Nanobody edits against a predicted gammaproteobacterial nucleotidyltransferase

Target, possibly a single domain of the protein: MSEQDPVLAKIVELGAADGQLDVVWLYGSRAKGAHAESSDYDLAVAFRDAVEPPLERRLRPELLAQQWADSLGLADDMLSIVDINHAPLPLAMAVIRTGRAIWVRSPLRLAREENRITSMWELDYLYHQRHYGVS

Starting nanobody: QVQLQESGGGLVQAGGSLRLSCAASGRTDSIEDFGWFRQAPGTEREFVAAIDRKTESTYYADSVKGRFTISIDKAKNTVYLQMNSLKPEDTAVYYCAAFGPVTEGYRYSYWGQGTQVTVSS

A model of the two together, with the target as the first chain:
């Protein structure tokens, strides 16, 4: 077996140990294989439980990213984490279309998020087709 | 580009108070949240407090709840951390942070250079 990216292997371990995550995706240049060794790690996550207050909700992925970057010895700008449930739709679609799930606790949750994002994308596409497409 | 400059750190006796300031400049209209973090020698950075720039709702780490208060003066683009009932374990470099939305794949987190707080017993 060839060696895998040791940073990605540690990310999978961190995801598994965290206890608050159902899915971790890798996306961006590393997921597409178009990366340099110095490229960022762009991650998306599905949190097991919802958090209602908007500030806490926005902070949760940021705090996780800071904790993981420190654990991995990465500079502040080398690791990003977005919450898949609150990412802008184009970003969420890029995650599922061009990224890959690197750790999954709940295959049902993974399927649910992919279906949700695809359905929202299709509705958004149909709206723009009606208003900006062939007339 | 957002730039952050902390001030107000210093030496204080246990039980004392300090107020930290974080002056934000540049394209601050895109910032959603400001926060304070701290780091003691030999430890990882620890979250302290955050504030939503628009609504001014706040969130605190358990270790500082009831003792620290984060606030913002939007007219001056300045975030404050009022630290009361200080303990020796609050000794750290305090960093101001600013968080924007993810757009076009960019991660918007900006950090100040830090200000030292030392609490003596």
């Amino acid at each position: 077996m060839s060696e895998q990216d040791p940073v990605l292997a540690k990310i999978v371990e961190l995801g598994a140990a965290d206890g608050q995550l159902d899915v971790v995706w890798l996306y961006g240049s590393r997921a597409k294989g178009a990366h340099a060794e110095s490229s960022d790690y762009d991650l998306a996550v599905a949190f097991r439980d919802a958090v209602e207050p908007p500030l806490e909700r926005r902070l949760r992925p940021e705090l996780l990213a800071q904790q993981w970057a420190d654990s991995l010895g990465l500079a502040d700008d080398m690791l990003s984490i977005v919450d898949i449930n609150h990412a802008p739709l184009p970003l969420a679609m890029a995650v599922i279309r061009t990224g890959r799930a690197i750790w999954v606790r709940s295959p049902l949750r993974l399927a649910r998020e992919e279906n949700r994002i695809t359905s929202m994308w299709e509705l958004d596409y149909l709206y723009h087709q009606r208003h900006y497409g062939v007339s | 580009q957002v730039q952050l400059q902390e001030s107000g750190g210093g030496l204080v006796q246990a039980g004392g108070s300090l107020r930290l300031s974080c002056a934000a400049s540049g394209r601050t209209d895109s910032i959603e949240d400001f926060g304070w973090f701290r780091q003691a020698p030999g430890t990882e950075r620890e979250f302290v407090a955050a504030i939503d720039r628009k609504t001014e709702s706040t969130y605190y780490a358990d270790s500082v709840k009831g003792r620290f208060t984060i606030s913002i003066d939007k007219a001056k683009n300045t975030v404050y951390l009022q630290m009361n009932s200080l303990k020796p374990e609050d000794t750290a470099v305090y960093y101001c942070a600013a968080f924007g939305p993810v757009t076009e794949g960019y991660r918007y987190s900006y950090w100040g250079q830090g200000t030292q707080v030392t609490v003596s017993s």

The target site is mainly helical, running from L55 to S71 and including L91 and A94, with a loop at D76 and D77 and a strand at S80 to V82. It mixes exposed hydrophobic side chains with charged ones. The starting nanobody meets it with all three CDRs and part of its framework.

All structures and binding effects here are computed predictions, not experimental findings. Numbering is sequential along each chain and follows no antibody scheme. Edits are always in the nanobody, and each variant is built on and compared with the baseline, the best design up to that point.

1. I51Y and D52E change neighbours in CDR2, where I51 only grazes target L55 and D52 forms a salt bridge with target R58. The pair is expected to hurt binding badly and is dropped. No reliable complex emerges. Glutamate keeps the charge but may reach too far, or tyrosine may crowd the loop; the effects cannot be separated.

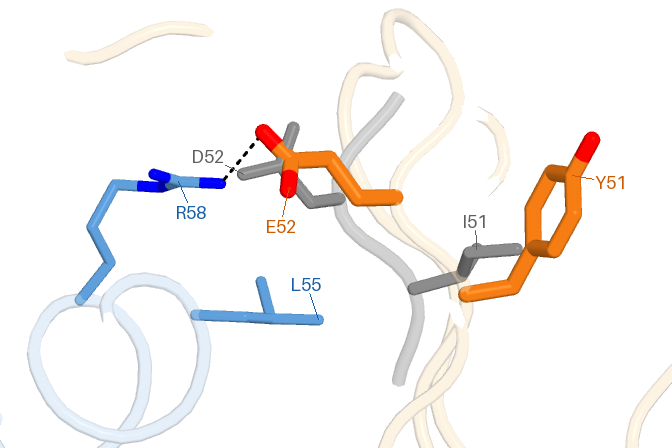
I51Y and D52E near target L55 and R58, with old side chains gray, new ones orange and target residues blue. These views use one predicted model apiece and draw its polar contacts as dashes; the text follows the consensus of the predictions, so the two can differ.

2. Y108H replaces a CDR3 tyrosine that has no consistent contact with the target. The edit is expected to help and enters the baseline. H108 hydrogen-bonds to target E62, while nanobody F99 gains packing on target L59 and nanobody E44 leaves target D70. The shorter ring probably puts a donor where the carboxylate can use it.

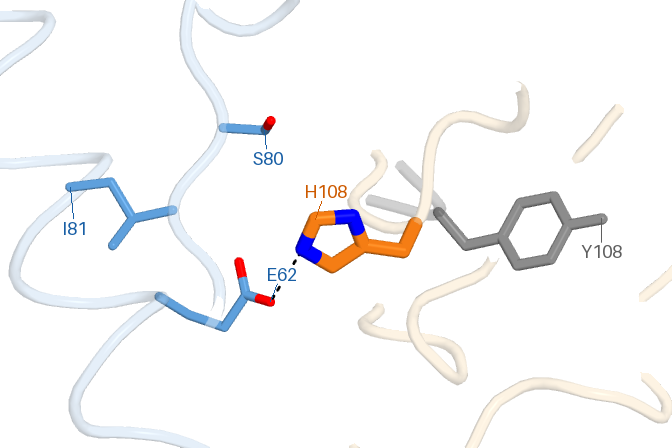
Y108H with target E62, S80 and I81.

3. S109T adds a methyl group to a CDR3 serine that just brushes target E62. This is expected to hurt, so serine stays. T109 makes a hydrogen bond to E62, but H108 loses its own. Nanobody R107 also gives up packing on target D77 for E62, and nanobody E44 returns to target D70. The new bond seems to come at the cost of a better arrangement of the loop.

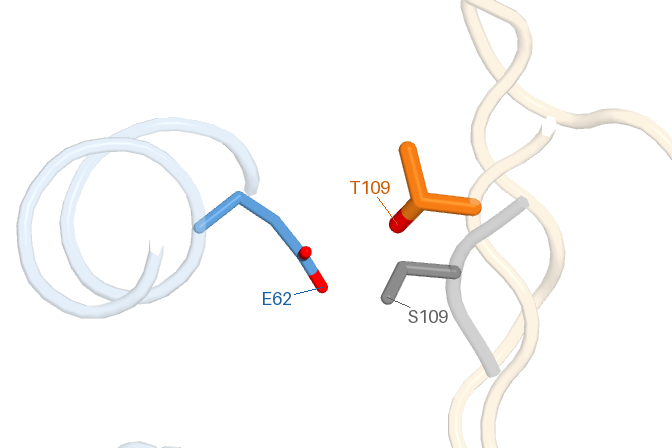
S109T beside target E62.

4. D33T in CDR1 comes with A50S in CDR2. D33 lies against target L55 and pairs with target R58, while A50 rests on target L55 and L59. Together they are expected to hurt severely, and neither is kept. The model finds no convincing placement. Losing a charge partner for R58 and putting a hydroxyl against the leucines are both plausible costs.

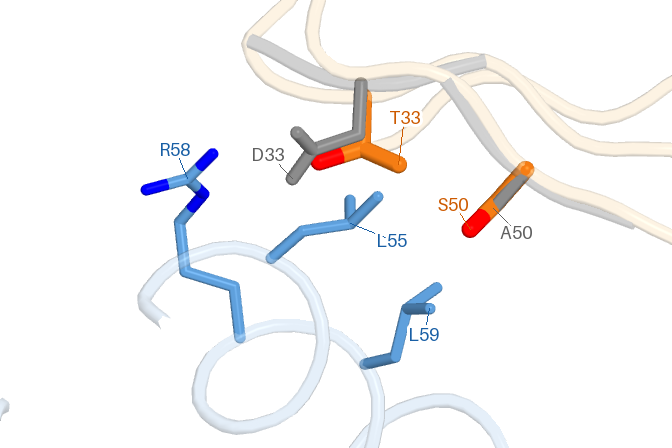
D33T and A50S, laid onto the earlier pose, with target L55, R58 and L59.

5. R107N and H108Y alter CDR3, where R107 packs and forms a salt bridge with target D77, and H108 bonds to target E62. The variant is expected to hurt greatly and is set aside. It has no dependable binding mode. Restoring Y108 makes it the starting design plus R107N, and that design does dock, which points to the lost arginine. Asparagine has neither its charge nor its reach.

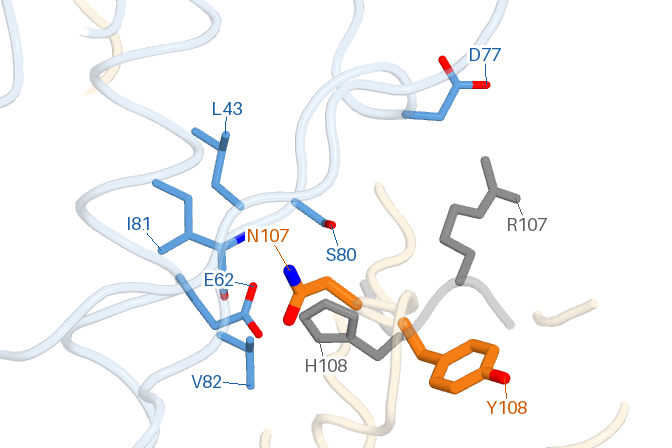
R107N and H108Y, laid onto the earlier pose, near target E62, D77 and S80 to V82.

6. D52W and Y59H act on the CDR2 salt bridge to target R58 and on a tyrosine covering target L55, E56 and L59. They are expected to hurt heavily, leaving the baseline unchanged. No position on the target is predicted with confidence. Tryptophan substitutes bulk for charge, and histidine offers the leucines a smaller, more polar ring; either could be responsible.

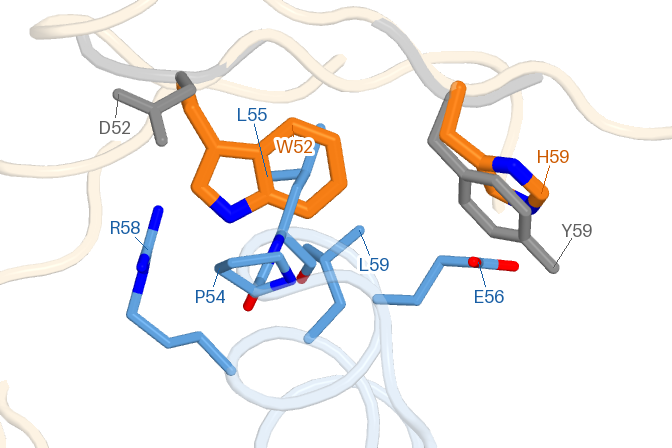
D52W and Y59H, laid onto the earlier pose, near target L55, E56, R58 and L59.

7. I51V shortens the CDR2 residue that skims target L55. It is expected to make little difference, and I51 is retained. Valine touches L55 just as lightly, suggesting that the missing carbon contributes little to the interface.

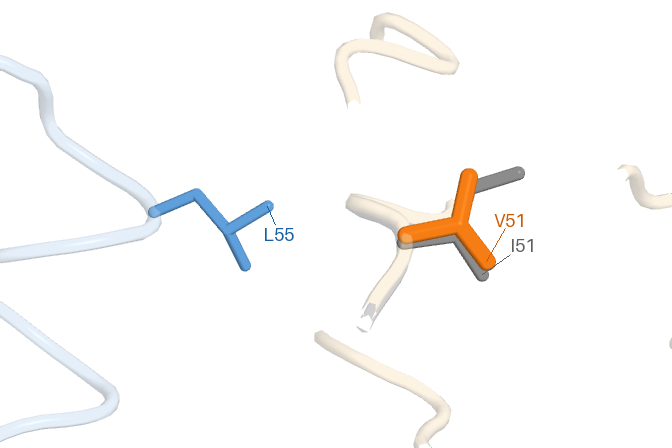
I51V beside target L55.

8. D33W and A50L enlarge two residues over target L55: the CDR1 aspartate that also pairs with target R58, and the CDR2 alanine that also meets target L59. Expected to hurt sharply, both edits are discarded. The complex is no longer reliably modelled. A hydrophobic patch may have no room for larger partners, though the lost salt bridge could also explain the result.

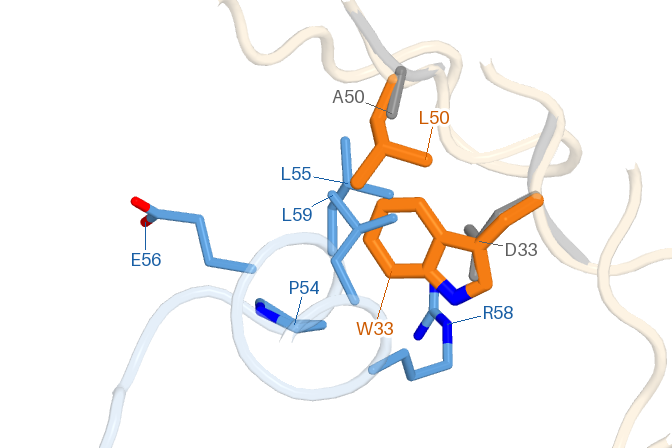
D33W and A50L, laid onto the earlier pose, around target L55, R58 and L59.

9. E32N in CDR1 is paired with G100L in CDR3. E32, salt-bridged to target R58 at the start, hardly reaches it in this baseline, and G100 makes no lasting contact. The combination is expected to help, and both edits carry forward. N32 packs against R58, while L100 stays off the target. The shorter amide may fit better, or leucine may restrict CDR3 usefully, but neither is tested alone.

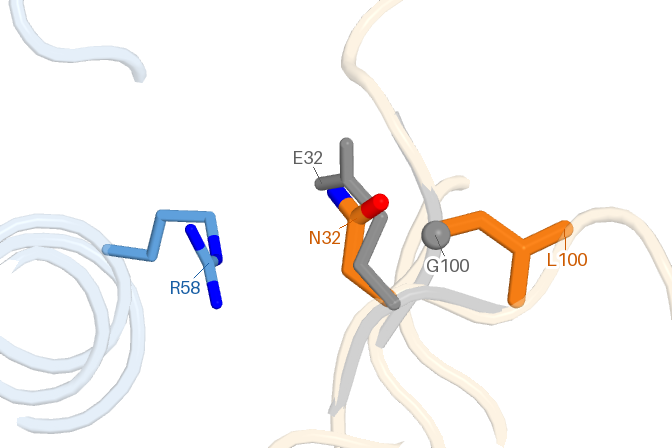
E32N and G100L, with target R58.

10. V102P and E104L change the middle of CDR3, where V102 sits on target V82 and L91, and E104 lies against L91. These edits are expected to help and join the baseline. P102 keeps the valine's partners, and L104 covers both L91 and target A94. Leucine probably suits this nonpolar surface better than a carboxylate, and proline may stiffen the loop. The credit belongs to the pair.

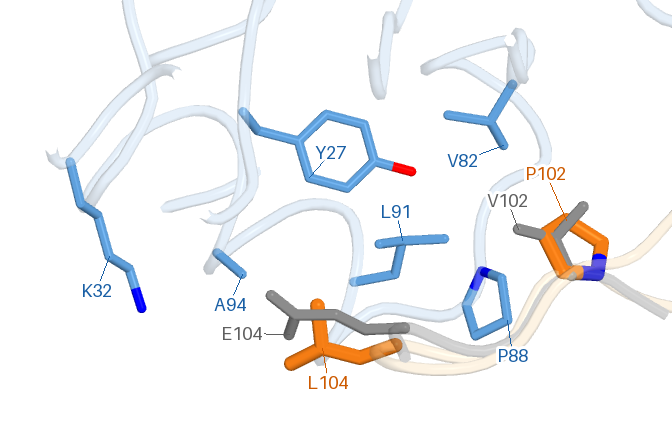
V102P and E104L with target V82, P88, L91 and A94.

11. A50L and R107Q replace the CDR2 alanine on target L55 and L59 and the CDR3 arginine paired with target D77. The result is expected to hurt considerably, so the baseline stands. No credible complex is found. Glutamine cannot form the salt bridge and leucine may be too large; both positions have featured in earlier losses, so the blame is unresolved.

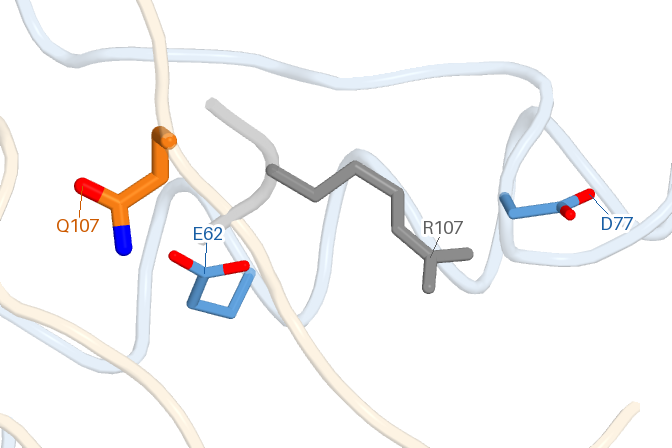
R107Q, laid onto the earlier pose, with target E62 and D77.

12. Y59T and F99L remove aromatic rings: Y59 in CDR2 spans target L55, E56 and L59, and F99 in CDR3 packs against target L59 and E62. This variant is expected to hurt and is not adopted. L99 keeps its partners, but T59 no longer reaches target L59. H108 trades target E62 and S80 for a hydrogen bond to the backbone of target I81, P102 moves from target L91 to P88, and nanobody E44 regains target D70. Thinner coverage of the helix may let CDR3 settle less favorably.

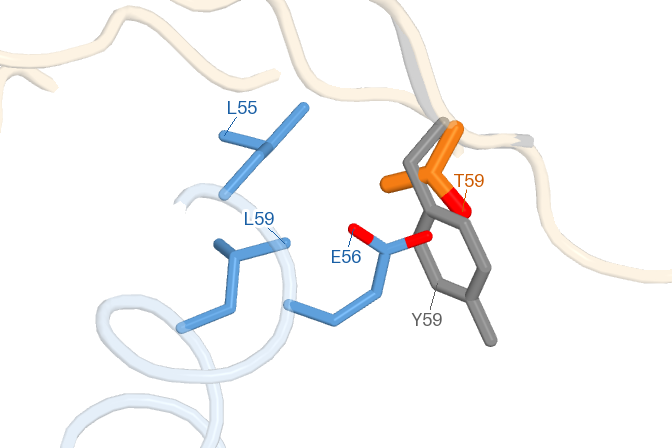
Y59T against target L55, E56 and L59.

13. F99H and P102A alter the CDR3 residues that rest on target L59 and E62 and on target V82 and L91, respectively. They are expected to hurt substantially and are not kept. The nanobody docks differently, with H99 against target R58 and A102 without a steady partner. Weakening both hydrophobic contacts may leave too little to hold the original orientation.

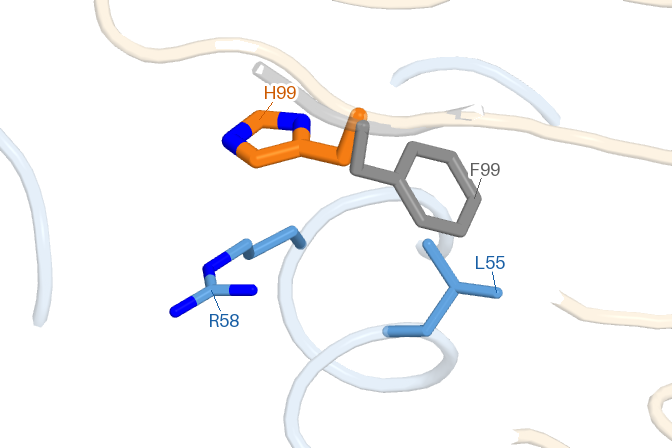
F99H near target L55 and R58, with the old binder laid onto the new pose.

14. N32T changes the CDR1 residue against target R58, and R107Y changes the CDR3 partner of target D77. The pair is expected to hurt badly, and the baseline holds. The model cannot place the nanobody with confidence. Tyrosine is large but uncharged, so the missing salt bridge is a likely cause, although threonine may contribute.

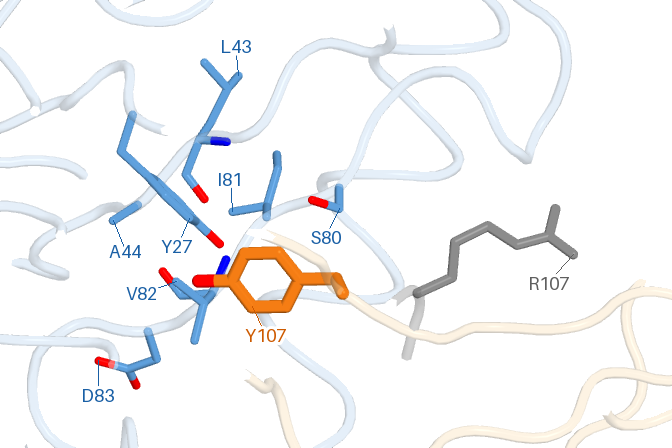
R107Y, laid onto the earlier pose, near target S80, I81, V82 and D83.

15. F99E and R107S replace the CDR3 ring on target L59 and E62 and the arginine on target D77. These edits are expected to hurt severely and are dropped. No trustworthy structure results. In the baseline orientation, E99 would face a leucine and a like charge while S107 would leave D77 unpaired, both plausible penalties.

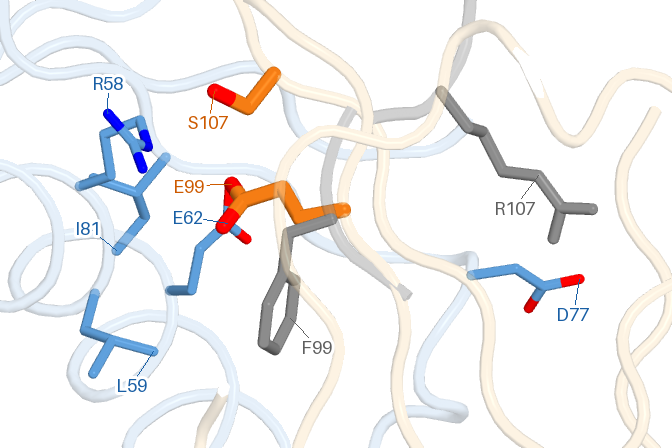
F99E and R107S, laid onto the earlier pose, with target R58, L59, E62 and D77.

16. F99T and L104A shrink CDR3 side chains that pack on target L59 and E62 and on target L91 and A94, respectively. The change is expected to hurt greatly, and both original residues stay. In a different binding mode, T99 touches target L55 and L59 and hydrogen-bonds to target R58, while A104 has no regular contact. These new interactions apparently cannot replace the lost hydrophobic surface.

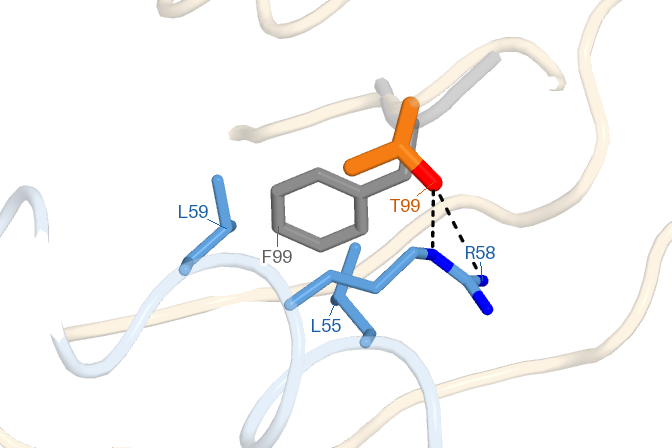
F99T with target L55, R58 and L59, and the old binder laid onto the new pose.

17. N32Q lengthens the CDR1 amide on target R58, while E56G removes a nanobody CDR2 side chain with no stable target contact. They are expected neither to help nor to hurt appreciably, so the baseline is kept. Q32 still packs on R58, and G56 remains uninvolved. Nanobody R45 loses its salt bridge to target D70 without an evident net cost, a distant change the local contacts do not explain.

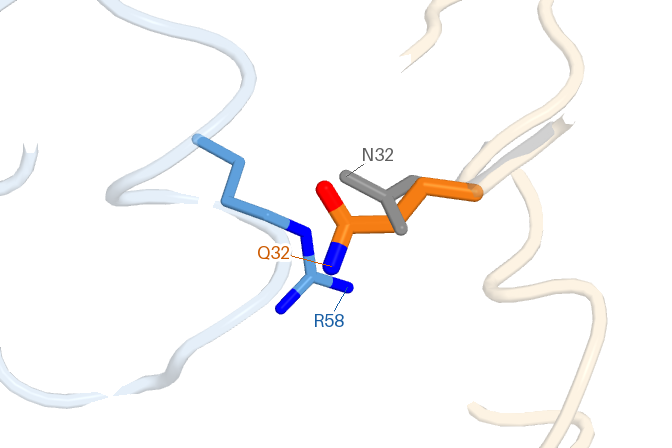
N32Q beside target R58.

18. D33T and R107G remove charges from CDR1, where D33 meets target L55 and R58, and CDR3, where R107 pairs with target D77. The variant is expected to hurt heavily and is not carried forward. The nanobody shifts: T33 keeps L55 and hydrogen-bonds to R58, G107 has no steady contact, and nanobody A50 loses L55. A neutral hydrogen bond probably cannot make up for the missing salt bridges.

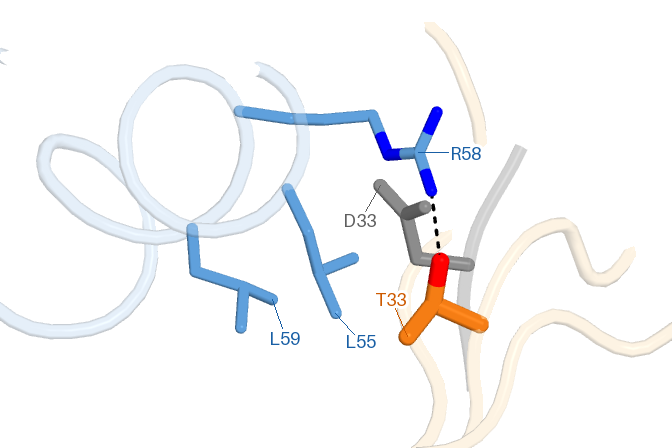
D33T with target L55, R58 and L59.

The best design is variant 10, carrying E32N, G100L, V102P, E104L and Y108H. It is predicted to bind far better than the starting nanobody, with a confidently modelled interface.

Final nanobody: QVQLQESGGGLVQAGGSLRLSCAASGRTDSINDFGWFRQAPGTEREFVAAIDRKTESTYYADSVKGRFTISIDKAKNTVYLQMNSLKPEDTAVYYCAAFLPPTLGYRHSYWGQGTQVTVSS

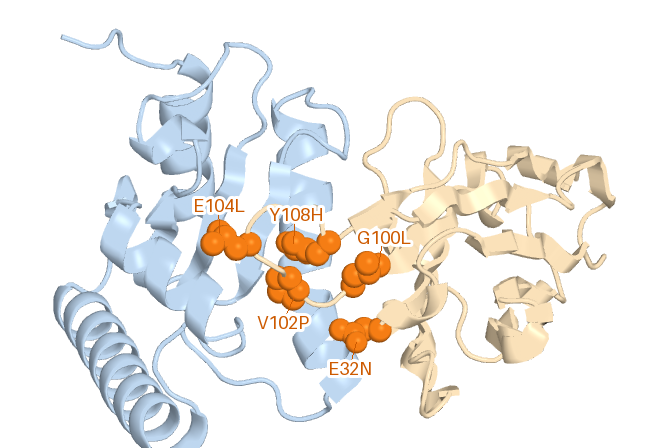
The final complex, with the target pale blue, the nanobody pale orange and side chains that differ from the start as orange spheres.

The predictions favor a binder that covers two hydrophobic patches and matches the charges around them. On target L55, L59 and L63, they favor the nanobody's aromatic F47, Y59 and F99 with a small A50. Nanobody F37 continues the contact over target L63 and Q66. On target V82, L91 and A94, they favor nonpolar CDR3 residues, here P102 and L104.

Target R58 is best served in these models by nanobody D33 and D52, with either neutral amide at position 32. Target D77 calls for nanobody R107: every variant replacing it is predicted to be much worse, although each carries a second edit. Target E62 suits a hydrogen bond from H108, and nanobody R45 supplies positive charge to target D70 and D76.

The predictions argue against removing the charges at nanobody positions 33, 52 and 107, changing A50, making position 99 polar or trimming the hydrophobic contacts of CDR3. Most of that evidence comes from paired edits, so individual costs remain uncertain. They also argue against gaining a hydrogen bond at the expense of established contacts, as S109T does.